Changing a nanobody against a Caballeronia hydrogenase maturation factor

The target is a hydrogenase maturation factor from Caballeronia, possibly a single domain of it: MKRTYAYRGFSIVVETDAAIESSRKTTVGSTDGYFAIVQIATLEGEPITSPVRLTAFGERPFATEADTLMAGHSAGQRIIEDVLNADRDGQSDARK

The starting nanobody, numbered sequentially like the target: EVQLQASGGGLVQAGGSLRLSCAASRSIFRNLPRGWYRQAPGKQRELVASITSDGSTNYPDSVKGRFAISRDNAENTVYLQMNSLKPEDTAVYYCNTRFDDGVSFWGQGTQVTVSS

The two are predicted to dock like this:
Amino acid sequence: MKRTYAYRGFSIVVETDAAIESSRKTTVGSTDGYFAIVQIATLEGEPITSPVRLTAFGERPFATEADTLMAGHSAGQRIIEDVLNADRDGQSDARK
Amino acid sequence: EVQLQASGGGLVQAGGSLRLSCAASRSIFRNLPRGWYRQAPGKQRELVASITSDGSTNYPDSVKGRFAISRDNAENTVYLQMNSLKPEDTAVYYCNTRFDDGVSFWGQGTQVTVSS
Repeated sequence: MKRTYAYRGFSIVVETDAAIESSRKTTVGSTDGYFAIVQIATLEGEPITSPVRLTAFGERPFATEADTLMAGHSAGQRIIEDVLNADRDGQSDARK
Repeated sequence: EVQLQASGGGLVQAGGSLRLSCAASRSIFRNLPRGWYRQAPGKQRELVASITSDGSTNYPDSVKGRFAISRDNAENTVYLQMNSLKPEDTAVYYCNTRFDDGVSFWGQGTQVTVSS
């Protein structure tokens, strides 16, 4: 599943990736959960970061696709805040 | 540019040593806890070393005394020194960074192969 979110002049692209580690018992709806793949792009769709893979605590997959999308959206916002901070730091003398 | 890149893997004979590096390309990884994990074919990914923001380290018994994690905050890089390598250490090695909300960011892995 793939969702795109707008945030502070960027697009957050979140893709869910099913965690299927138990290959011999894979059936519809029997995944071990999901990982998020997050990439930041311009509003025109041009990527500005490499894709980043996310897990829940430690190496665990997120339990549901909804949790995965929410975590990816939140992580995307944190990345964008860091990008905007780095831009200010590169031009920071104008601020103080 | 949010990247965690593990490197330094390769083929080494049992009893040998390797040093892995994991460079982080963005400030969001600065001063966060870092870890090294490994995954052998058919096994779950397992922790092999962690280091806190203040430099405290932790290792499972399977590698304690043989592996050492360190960090260089100026270069935003963590290292894994692996000594006395055994064939059982053969795996793809991954590094990560953990945020305080529990979400972990993962880099691409590097293959380590230890032959007898």

Every structure and outcome here comes from a model's prediction, not from an experiment.

The first trial is Asp54Gly, in the binder's CDR2, and it is predicted to bind just like the parent sequence, meaning the best design so far. Asp54 has no lasting contact with the target, so there is little to lose, though the model cannot place the variant with confidence. The aspartate stays.

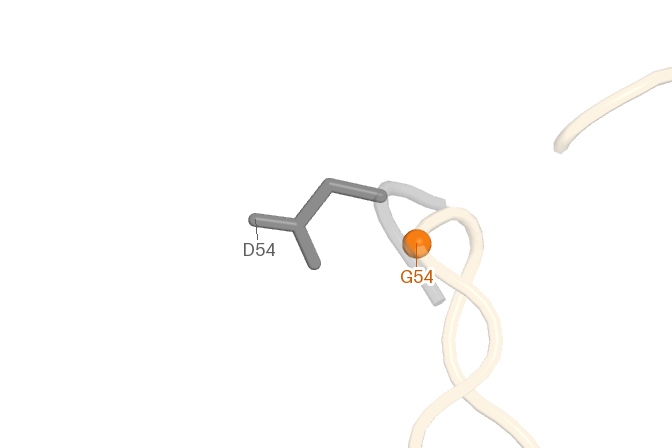
Asp54Gly, with the old side chain in gray and the new in orange; target residues, blue in these close-ups, are too distant to be drawn here. These views use one predicted model apiece and draw its polar contacts as dashes; the text counts only contacts that most of the models share.

It would seem that Arg26Lys, in CDR1, leaves predicted affinity where it was. Arg26 only grazes the target's Asp82, and lysine keeps the charge but makes no stable contact. The pose shifts, parting the binder's Val2 from target Val52 and its Arg98 from target Phe57, at no evident cost. The change is not kept.

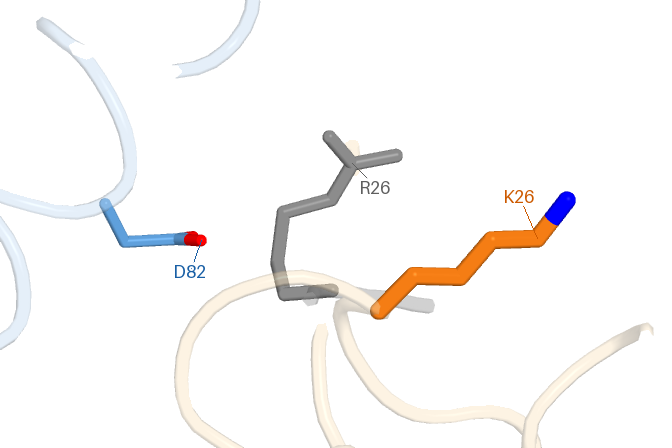
Arg26Lys beside the target's Asp82.

Next to the parent sequence, the CDR3 variant Ser104Pro is predicted to bind worse. Ser104 makes a backbone-to-backbone hydrogen bond with Thr55, on a target strand, and also bonds to the backbone of target Gly58. Proline has neither an amide hydrogen nor a hydroxyl, which probably spoils this pairing, and the variant has no reliable pose. Serine stays.

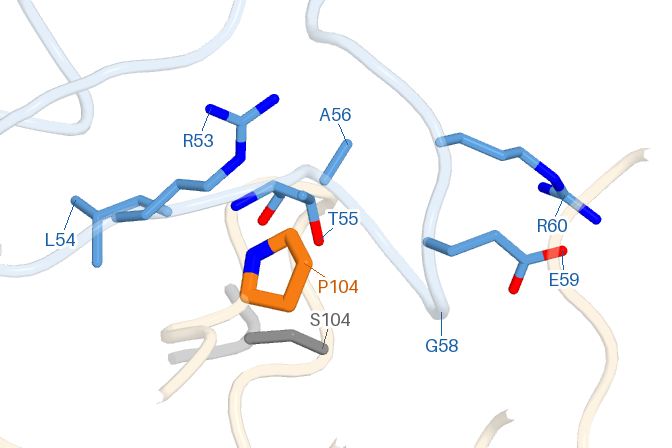
Ser104Pro laid onto the parent's pose, with target residues Arg53 through Ala56 and Gly58 through Arg60.

Introduce Gly102Asp, also in CDR3, and what you get is a decline in predicted binding. Gly102 hydrogen-bonds through its backbone to that of the target's Phe57, whereas the variant cannot be placed confidently. Glycine allows backbone angles that other residues find costly, and the loop may need them. The change is dropped.

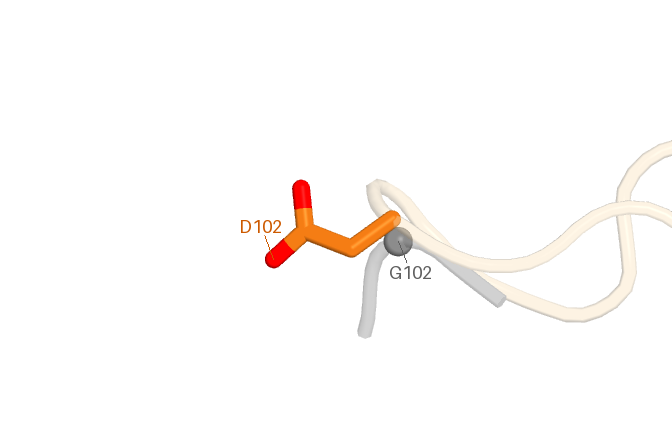
Asp in place of Gly102, with no target residue near enough to draw.

The affinity prediction for Asp100Gly is a decline from the parent sequence. This CDR3 aspartate forms a salt bridge with Arg78 on the target's helix. Glycine removes the charge and loosens the backbone, and either could explain why the model finds no convincing pose. Asp100 remains.

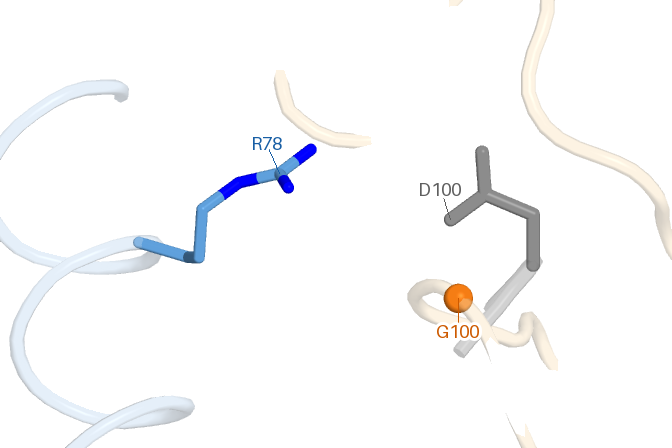
Asp100Gly with the target's Arg78.

As for Phe99Asn, one position earlier, it is predicted to bind more loosely. Phe99 rests against the target's Arg78, whose side chain offers a hydrocarbon stretch as well as a charge. Asparagine is short and polar, plausibly a poor substitute for a greasy residue here, and the pose becomes uncertain. It is set aside.

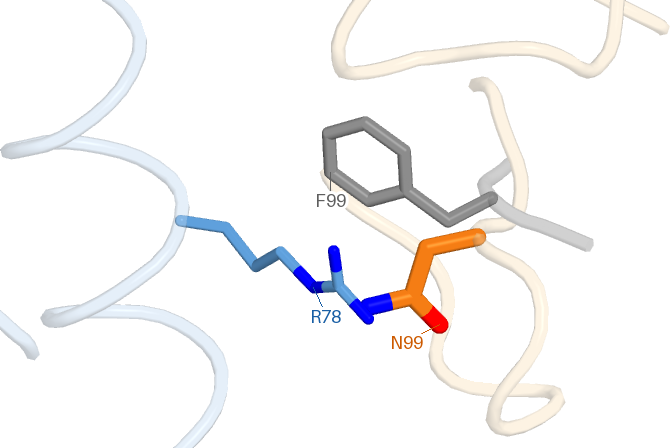
Phe99Asn next to the target's Arg78.

It would seem that Asp101Trp leaves predicted affinity lower. Like its CDR3 neighbor, Asp101 makes a salt bridge with target Arg78. Tryptophan gives up the charge and adds considerable bulk, and with no trustworthy pose, this trial cannot say which matters more. The parent sequence stands.

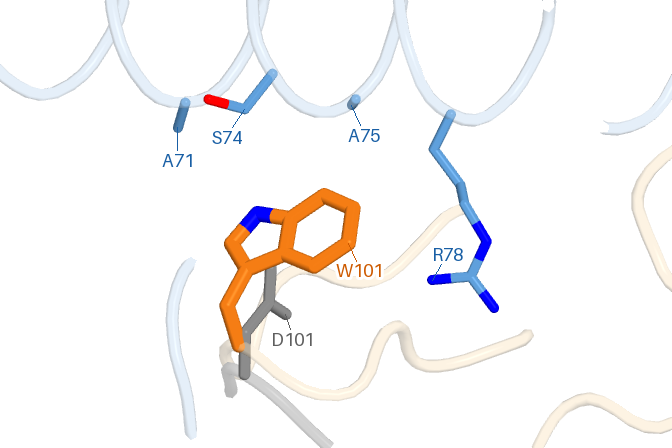
Asp101Trp with the target's Ala71, Ser74, Ala75 and Arg78.

Compared with the parent sequence, Phe105Arg is expected to bind worse. Phe105, in CDR3, nestles against Val52 and Leu54 of the target's strand and Ala75 of its helix. That hydrophobic patch offers nothing to compensate a charge, a likely reason the arginine variant finds no settled position. The change is discarded.

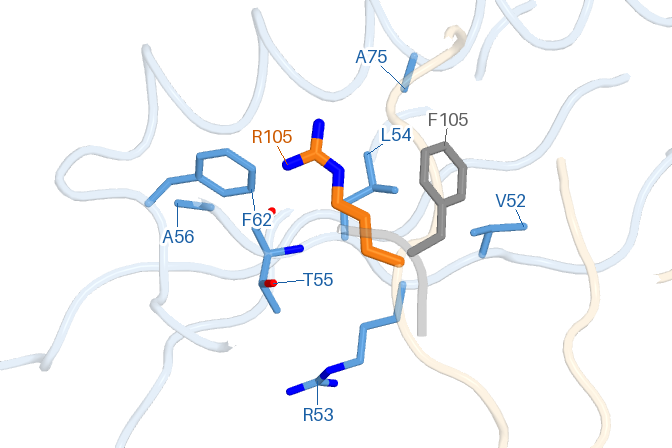
Phe105Arg laid onto the parent's pose, with target residues including Val52, Leu54, Phe62 and Ala75.

Introduce Ser27Asn in CDR1 and you get no shift in predicted binding. Ser27 hydrogen-bonds to the target's Asp82. Asparagine can also donate a hydrogen bond, but the modelled pose is too uncertain to show whether it does. Serine is retained.

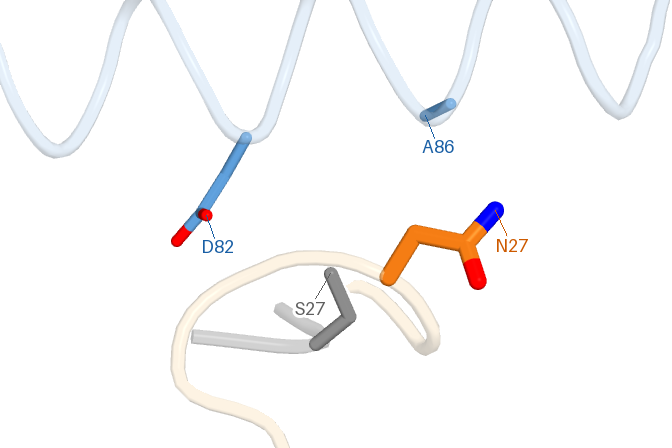
Ser27Asn near the target's Asp82 and Ala86.

For Gly102Tyr, the prediction is a drop in affinity. The parent's backbone bond to target Phe57 again gives way to an uncertain pose. Two very different side chains have now fared badly here, which suggests that the loop favors having none. Glycine stays.

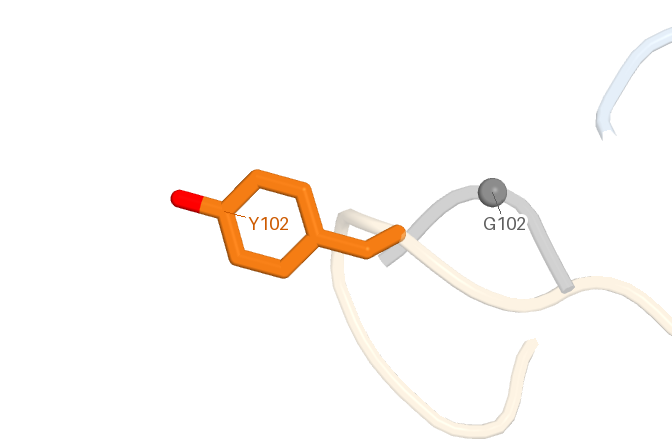
Gly102Tyr, with no target residue close enough to show.

With Asp101Asn, the binder is predicted to hold the target more loosely. Asparagine is nearly the same shape as aspartate but cannot form the salt bridge with target Arg78, and no dependable pose emerges. Taken with the tryptophan result, this points to the negative charge as what matters. Asp101 is kept.

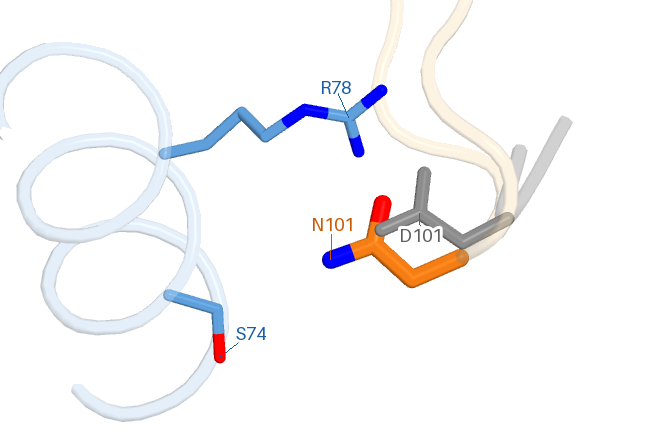
Asp101Asn with the target's Ser74 and Arg78.

Ile28Trp, in CDR1, would seem to leave predicted affinity lower. Ile28 lies against Ile79 and Asp82 on the target's helix. The much larger tryptophan may not fit the same space, although the variant's pose is too doubtful to confirm a clash. Isoleucine remains.

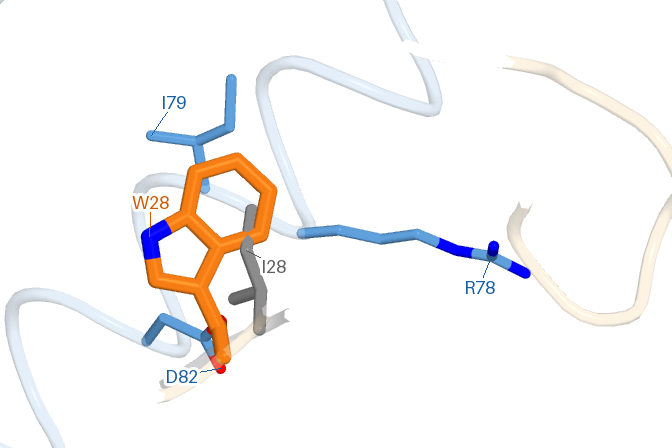
Ile28Trp with the target's Arg78, Ile79 and Asp82.

Next to the parent sequence, the Phe105Trp variant is predicted to bind far better. Tryptophan keeps phenylalanine's contacts with target Val52, Leu54 and Ala75 and extends to Ile79. Elsewhere, the binder's Ile28 picks up target Arg78, while Asp100 loses its salt bridge to that residue. The larger ring probably covers the hydrophobic patch between strand and helix more fully, supplying the nonpolar surface that arginine could not. This variant becomes the parent sequence.

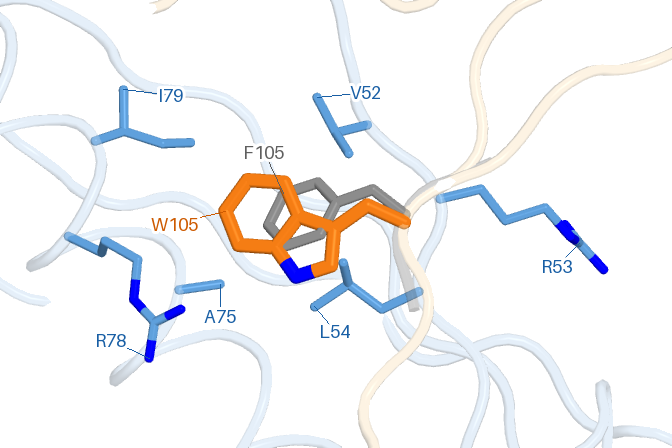
Phe105Trp among the target's Val52, Arg53, Leu54, Ala75, Arg78 and Ile79.

Put Ser27Ala into this parent and predicted binding does not shift. The hydrogen bond to target Asp82 goes, and alanine only brushes that residue. Since asparagine was also neutral here, the serine's bond appears to contribute little. The change is not carried forward.

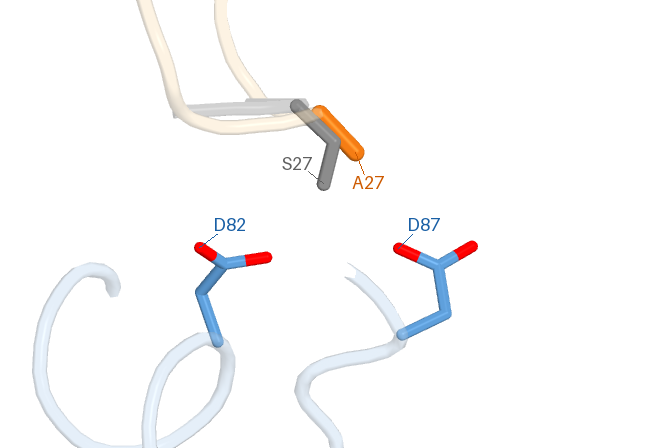
Ser27Ala near the target's Asp82 and Asp87.

The affinity prediction for Phe99Met is an improvement over the parent sequence. Methionine makes only glancing contact with target Arg78, where phenylalanine leaned against it, and the binder's Asp100 regains its salt bridge to that arginine. Meanwhile, the binder's Val2 leaves target Ile79, Ile28 leaves Arg78, and Gly102 loses its backbone bond to Phe57. The mixed contacts do not settle the cause, but methionine may give Asp100 room while preserving nonpolar character that asparagine lacked. Met99 joins Trp105 in the parent sequence.

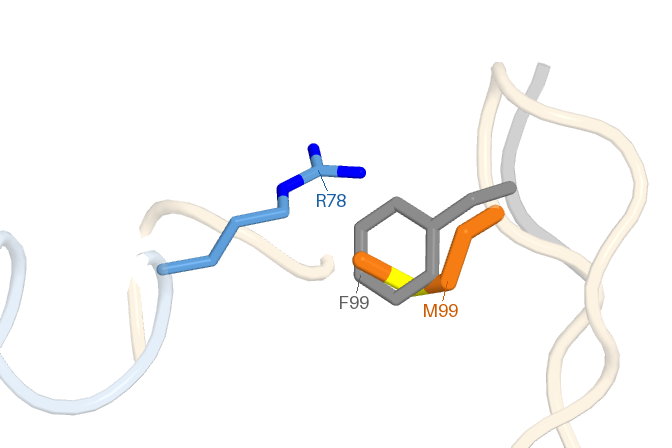
Phe99Met beside the target's Arg78.

As for Arg26Met, it is predicted to bind just like the parent sequence. By now Arg26 lies against target Asp82 and forms a salt bridge with it. Methionine trades that bridge for contact with target Ile79 while still touching Asp82; the binder's Ile28 loses Asp82, and its Arg98 loses Phe57. The charge at this position seems dispensable, but with nothing gained, arginine stays.

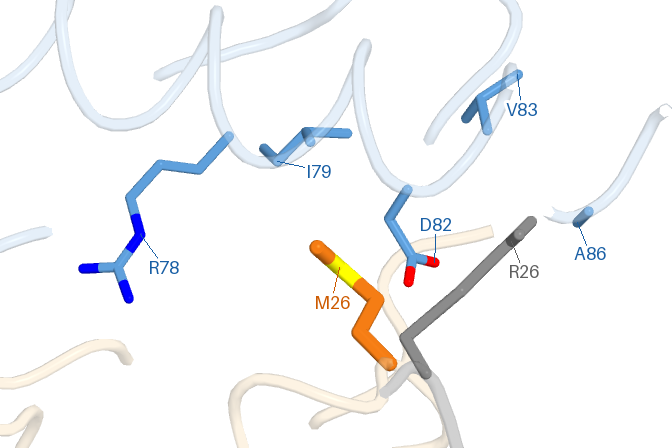
Arg26Met along the target's Arg78, Ile79, Asp82, Val83 and Ala86.

It would seem that Arg98Met, in CDR3, leaves predicted affinity higher. Arg98 sits against the target's Phe57, while methionine makes no persistent contact, so the contacts do not explain the gain. One possibility is that shedding a positive charge suits a loop that must approach target Arg78. Met98 is carried forward.

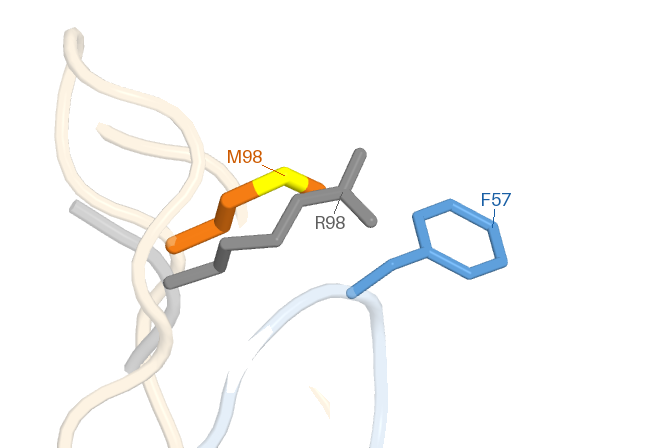
Arg98Met with the target's Phe57.

Against this parent sequence, Arg26Gly is predicted to bind worse. The salt bridge and close contact with target Asp82 dwindle to a slight touch. The binder's Val2 gains contact with target Ile79 and Asp82, and the backbone of Ser27 bonds to Asp82, evidently without making up the difference. Lysine and methionine were tolerated in earlier parents without the bridge, so the cost may come from losing a long side chain or making CDR1 too flexible. Arg26 stays.

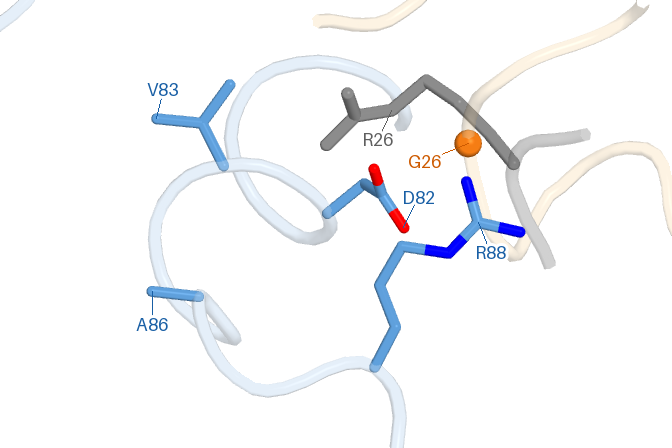
Arg26Gly with the target's Asp82, Val83, Ala86 and Arg88.

The best design overall is Arg98Met + Phe99Met + Phe105Trp. It is predicted to bind far better than the starting nanobody, with moderate confidence in the modelled interface.

Its sequence is: EVQLQASGGGLVQAGGSLRLSCAASRSIFRNLPRGWYRQAPGKQRELVASITSDGSTNYPDSVKGRFAISRDNAENTVYLQMNSLKPEDTAVYYCNTMMDDGVSWWGQGTQVTVSS

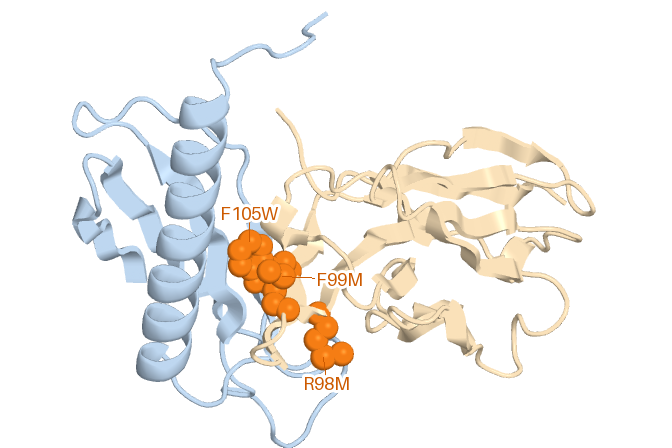
The final complex, with the target in pale blue, the binder in pale orange and the changed side chains as orange spheres.

Above all, the predictions favor a large aromatic residue at binder position 105, where tryptophan spans the target's Val52, Leu54, Ala75, Arg78 and Ile79. Beside it, the binder's Val103 covers target Leu54 and Phe62. Ser104 and framework Trp106 make backbone hydrogen bonds to target Thr55 and Arg53, respectively, so this stretch appears to need a backbone able to pair with the target's strand. The binder's Trp106 and Tyr37 also meet target Glu59.

Around the target's Arg78, the predictions favor aspartate at binder positions 100 and 101, although only Asp100 shows a salt bridge in the final model and Asp101 was tested only in the starting design. They also favor methionine at 98 and 99, despite little direct contact, and glycine at 102. Near target Asp82, CDR1 is more forgiving: position 26 accepts several long side chains and position 27 several small ones, while 28 does better with isoleucine than tryptophan.

The changes to avoid in the binder, on these predictions, are a positive charge at 105, proline at 104, a side chain at 102, removal of either CDR3 aspartate, a short polar residue at 99, extra bulk at 28 and glycine at 26.